Nanobody mutations against a secreted protein from Kitasatospora

Target, a secreted protein from Kitasatospora (possibly one domain of it): MTTPLLLFVTLDGVNHPLASCRWVRYDPNGCATGSAPGTTAVDADTAATHFTSTRRDRAREHRRGVRYRLVALEEWREHVKPCLLGECTHQNAA

Starting nanobody, numbered sequentially along the chain: QVQLVESGGGLVQAEGSLRLSCLVSGDVESVIALGWYRQAPGKQREFVARIDDDGSTKYADSVRGRFTISKDNSKKTLYLQMGSLQPEDTAVYYCRLAGLLVYWGQGTQVTVSS

The two are predicted to dock like this:
Amino acid sequence: MTTPLLLFVTLDGVNHPLASCRWVRYDPNGCATGSAPGTTAVDADTAATHFTSTRRDRAREHRRGVRYRLVALEEWREHVKPCLLGECTHQNAA
Amino acid sequence: QVQLVESGGGLVQAEGSLRLSCLVSGDVESVIALGWYRQAPGKQREFVARIDDDGSTKYADSVRGRFTISKDNSKKTLYLQMGSLQPEDTAVYYCRLAGLLVYWGQGTQVTVSS
Repeated sequence: MTTPLLLFVTLDGVNHPLASCRWVRYDPNGCATGSAPGTTAVDADTAATHFTSTRRDRAREHRRGVRYRLVALEEWREHVKPCLLGECTHQNAA
Repeated sequence: QVQLVESGGGLVQAEGSLRLSCLVSGDVESVIALGWYRQAPGKQREFVARIDDDGSTKYADSVRGRFTISKDNSKKTLYLQMGSLQPEDTAVYYCRLAGLLVYWGQGTQVTVSS
């Protein structure tokens, strides 16, 4: 029997279990281009290493405007997942 | 890391059928959907069909009833069965995977002659 470690994050003043959140990779146009479970990392720098393994490539994408954000389940369902599925209003959402 | 390779395209007469395949290889994780898109010359790429991680499917209105998306997890292959093909279906068809990142294949040409 194991007791799992419960981690919480505060997003816009509201606490969320980390396991209910998702890390999202955004391109410069604001389109979601990837995702991972919230438990993948506790901060954006660590999350970025999961998506882009080398420091050089992470620096390059950051200069291009790629950003990583942790989003709560509601934002994931309403805005992020549809964008990853190609249903958002971004110019190159497909 | 992740590669998608489409096959099964070709030249077919109107009302004919084709089956497209997309072989998925590499370290695939956090997959939320697999799908097919197409792009005709001079047009924007458009959605054709999608299968989500829970097995649910969605189709563009222009292909509903004629096309069927499916997958075989043991073969790591996504399929698109295309029936009642029309010249308007002529396009390069692309496989898409939404997972850790969004991945695209290089495409396979489908040409429907009258």

All structures and binding outcomes here are computed predictions, not measurements.

Is I32F likely to make the starting binder, the initial template, stickier toward the target?

Result: No, it is predicted to be far less sticky, so the template stays. Ile32 in CDR1 rests against target Trp76 and Leu84. With phenylalanine the candidate cannot be placed reliably, suggesting that the ring is too bulky for this hydrophobic patch.

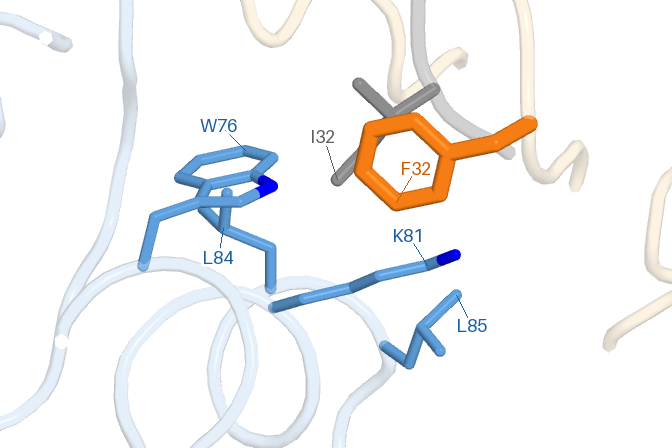
I32F, with the old side chain gray, the new one orange, and target Trp76, Lys81, Leu84 and Leu85 blue. These views use one predicted model apiece and draw its polar contacts as dashes; the description keeps to bonds found in a majority of the models.

Could R96G cost the binder some of its grip?

Result: Yes, the predicted grip loosens greatly, and the mutation is dropped. Arg96 in CDR3 hydrogen-bonds to the backbone of target Leu84. Glycine has no side chain to reach it, which may explain why no dependable complex emerges.

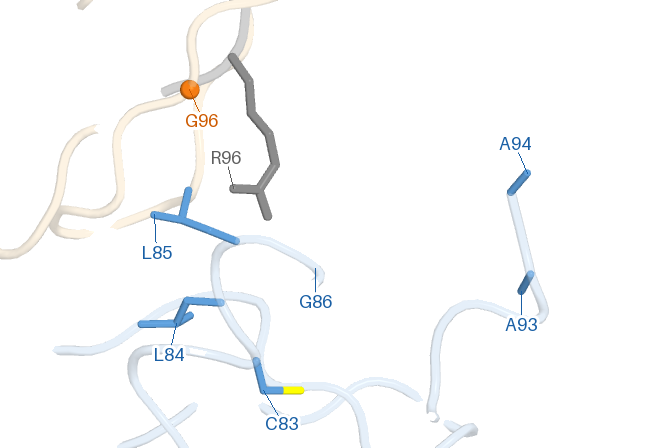
R96G near target Cys83, Leu84, Leu85 and Gly86.

Would you keep the R50P candidate or drop it?

Result: Drop it; predicted binding suffers. Arg50 in CDR2 lies against target Leu85 and forms a salt bridge with Glu87. Proline loses the charge pair and only grazes Leu85, and a new contact between binder Ile32 and target Lys81 apparently cannot compensate.

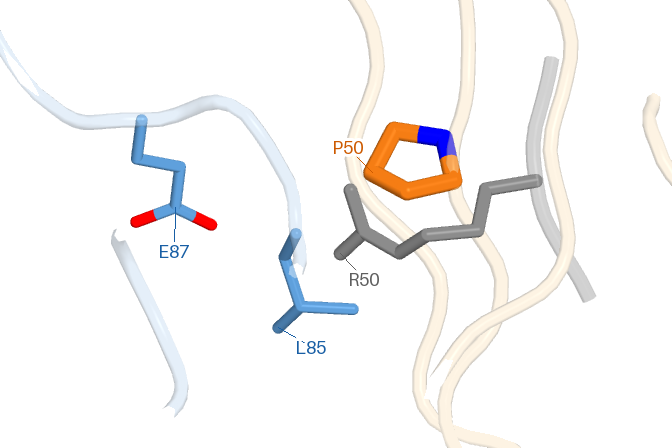
R50P beside target Leu85 and Glu87.

Gain, loss or no change from S30D?

Result: Essentially no change is predicted, so the template keeps serine. Ser30 in CDR1 only brushes the target, whereas aspartate forms a salt bridge with target Arg22 and leans on Pro37. Losses elsewhere may cancel this: binder Gly99 gives up its backbone hydrogen bond to target Ser35, and binder Ile32 trades target Leu84 for Lys81.

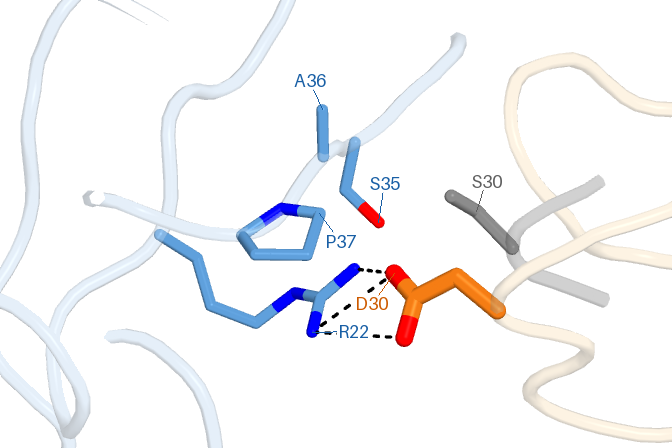
S30D with target Arg22, Ser35, Ala36 and Pro37.

Would you expect D53W to help this binder engage the target?

Result: No, it is expected to hinder engagement and is discarded. Asp53 in CDR2 sits just within reach of target Lys81, while tryptophan finds no lasting partner. Binder Leu101 gains contact with target Phe51, but the bond from binder Gly99 to target Ser35 disappears. Removing a negative charge near the lysine may also hurt.

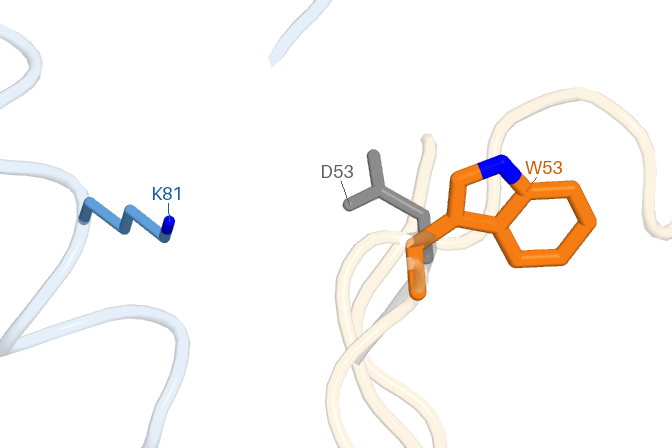
D53W near target Lys81.

With L100Y, would the binder hold the target more firmly?

Result: No, the modelled hold is far weaker, and leucine stays. Leu100 in CDR3 pairs its backbone with target Ser35 and nestles against His50 and Phe51. Tyrosine leaves the binding arrangement uncertain, perhaps because its larger, polar-tipped ring does not fit there.

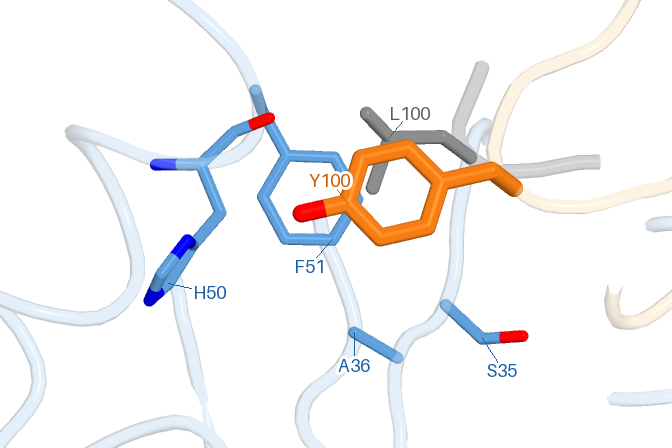
L100Y with target Ser35, Ala36, His50 and Phe51.

Is L100G likely to make the binder stickier?

Result: No, it is predicted to be much less sticky and is set aside. Glycine removes the side chain that meets target His50 and Phe51, and no convincing complex forms. Together with the tyrosine result, this suggests a need for a hydrophobic group of about leucine's size.

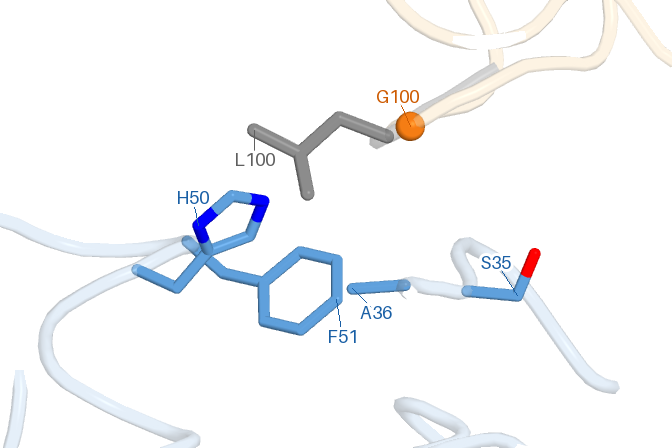
L100G beside target Ser35, Ala36, His50 and Phe51.

Could L101I cost the binder some of its grip?

Result: Yes, the computed grip loosens sharply, so leucine remains. Leu101 in CDR3 only skims target Arg25, Thr33, Gly34 and Phe51, yet the isoleucine candidate has no reliable placement. These light contacts do not explain the loss; branching closer to the backbone might disturb the loop.

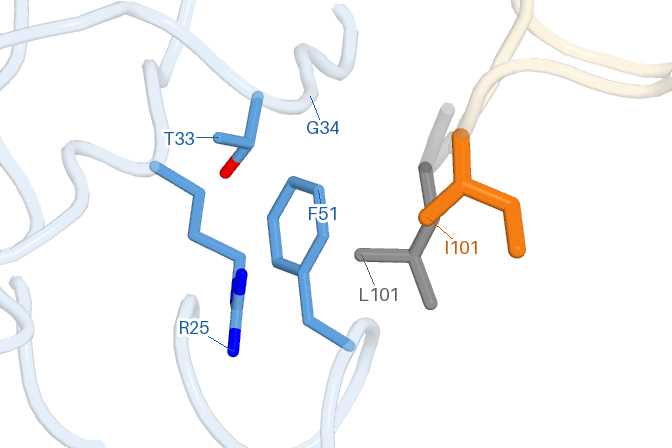
L101I among target Arg25, Thr33, Gly34 and Phe51.

Would you keep the V102D candidate or drop it?

Result: Drop it; predicted binding suffers badly. Val102 in CDR3 makes a backbone hydrogen bond with Thr33 on a target strand. Aspartate yields no trustworthy complex, plausibly because it suits strand pairing poorly and its charge is costly to bury.

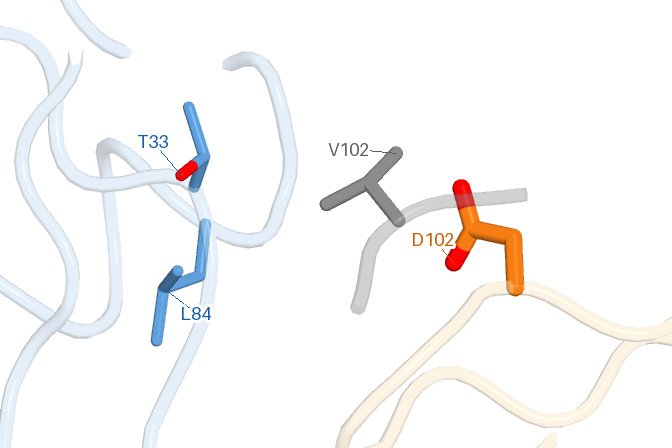
V102D near target Thr33 and Leu84.

Gain, loss or no change from E29N?

Result: A predicted loss, leaving the template unchanged. Glu29 in CDR1 hydrogen-bonds to target His50. The shorter, neutral asparagine keeps no consistent contact, probably because it cannot reach the histidine.

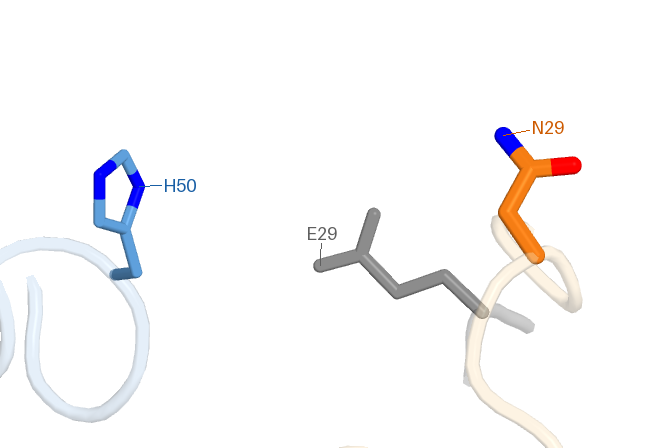
E29N near target His50.

Would you expect G99E to help the binder engage the target?

Result: No, it is expected to hinder engagement severely and is rejected. Gly99 in CDR3 bonds backbone to backbone with target Ser35. With glutamate the binder's position becomes uncertain; this close approach may require a backbone shape that glycine adopts most easily.

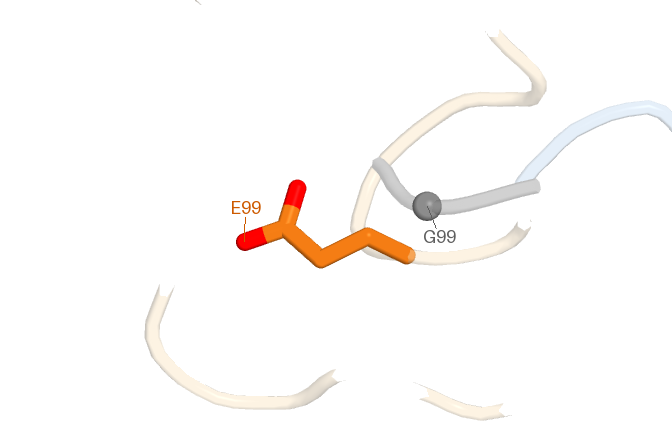
G99E, with no target residue close enough to be drawn.

With G99P, would the binder hold on more firmly?

Result: No, the predicted hold is much weaker, so glycine stays. Proline restricts the backbone and lacks an amide hydrogen, either of which could upset pairing with target Ser35. As with glutamate, no credible complex emerges, pointing to a need for glycine itself.

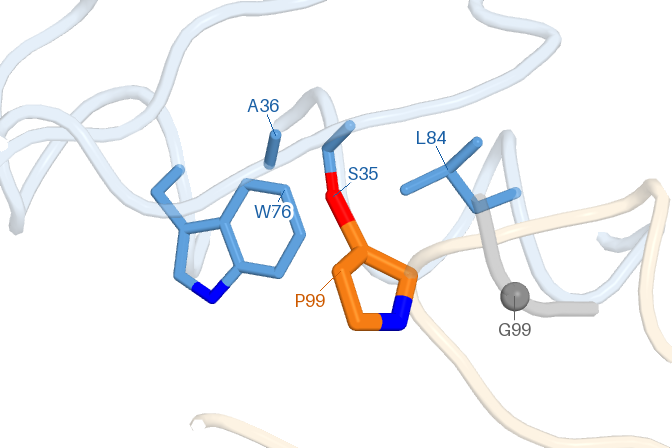
G99P with target Ser35, Ala36, Trp76 and Leu84.

Is R96Q likely to make the binder stickier?

Result: No, it is predicted to be far less sticky and is not kept. Glutamine can donate hydrogen bonds, yet like glycine it gives no dependable placement. Bonding to the backbone of target Leu84 seems to require arginine's reach or charge.

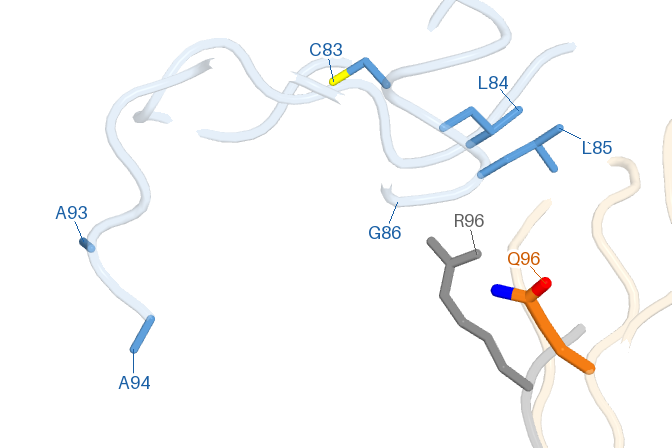
R96Q near target Cys83, Leu84, Leu85 and Gly86.

Could S30N cost the binder some of its grip?

Result: No, the predicted grip tightens, and this candidate becomes the template. Where Ser30 in CDR1 makes only glancing contacts, asparagine settles against target Pro37. Aspartate reaches that proline too, but the neutral amide does so without costing contacts elsewhere, which may explain the difference.

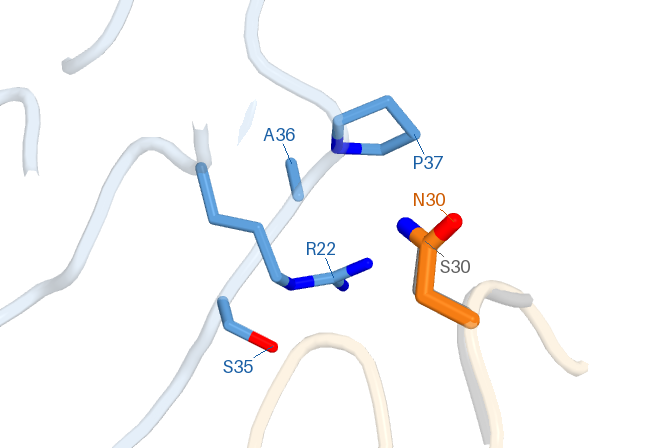
S30N with target Arg22, Ser35, Ala36 and Pro37.

Would you keep the S56K candidate or drop it?

Result: Keep it; predicted binding improves, and S56K joins S30N in the template. Neither serine nor lysine at this CDR2 position holds a stable contact with the target. However, nearby binder Asp54 gains a salt bridge with target Lys81, so the benefit may come indirectly, through the loop's positioning.

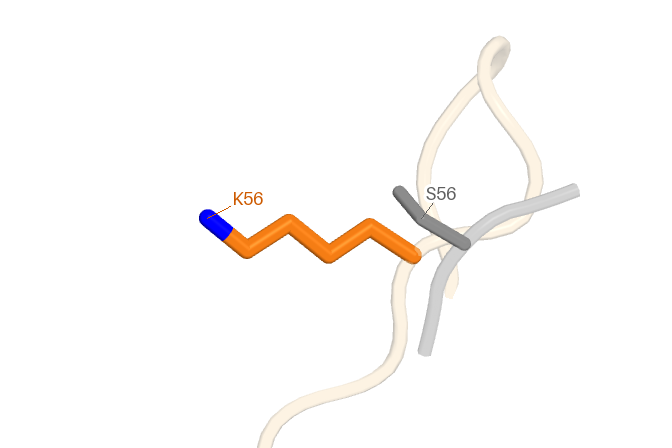
S56K, with no target residue near enough to be shown.

Gain, loss or no change from V102I?

Result: A predicted gain, and the template takes it up. Like valine, isoleucine at this CDR3 position rests on target Thr33 and bonds to its backbone, while binder Asp52 newly presses against target Lys81. The unchanged local contacts leave the cause unclear, though isoleucine, unlike aspartate, preserves a hydrophobic, strand-favoring side chain.

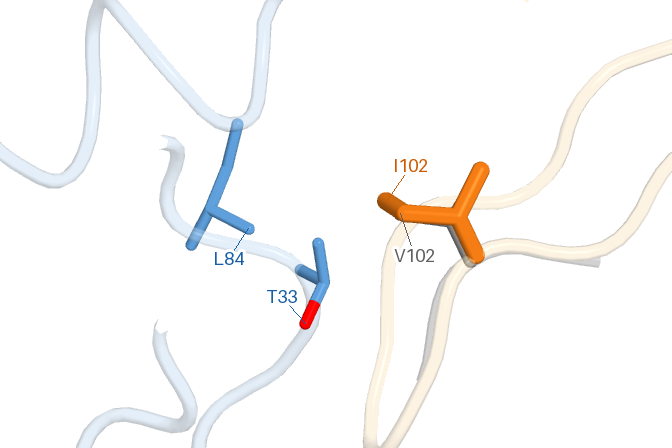
V102I near target Thr33 and Leu84.

The best design overall is S30N/S56K/V102I. Its interface is modelled with confidence, and it is predicted to bind far better than the starting nanobody.

Final sequence: QVQLVESGGGLVQAEGSLRLSCLVSGDVENVIALGWYRQAPGKQREFVARIDDDGKTKYADSVRGRFTISKDNSKKTLYLQMGSLQPEDTAVYYCRLAGLLIYWGQGTQVTVSS

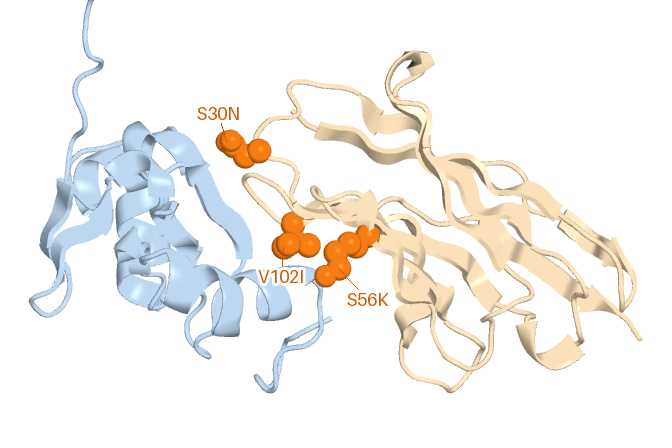
The final complex, with the target pale blue, the binder pale orange and the S30N/S56K/V102I side chains as orange spheres.

Against this target, the predictions favor a CDR3 that pairs its backbone with the target strand at Thr33 and Ser35. On the binder, that calls for glycine at 99, leucines at 100 and 101, and a branched hydrophobic residue at 102, preferably isoleucine. Binder Arg96 adds a long, positive side chain that reaches the backbone of target Leu84.

In CDR2 they favor complementary charges: binder Arg50 and Lys58 for target Glu87, and binder Asp52, Asp53 and Asp54 for target Lys81, with lysine at binder position 56 apparently helping indirectly. In CDR1 they favor neutral Asn30 against target Pro37 and aliphatic Ile32 against target Trp76 and Lys81. Glutamate fares better than asparagine at 29, although its bond to target His50 is not among the final contacts.

The predictions disfavor the aromatic replacements tried at binder positions 32, 53 and 100, stripping the side chain from 100, a negative charge at 102, and giving up Arg50, Arg96 or Gly99. CDR3 appears especially sensitive to shape, since even exchanging leucine for isoleucine at 101 carries a large predicted cost.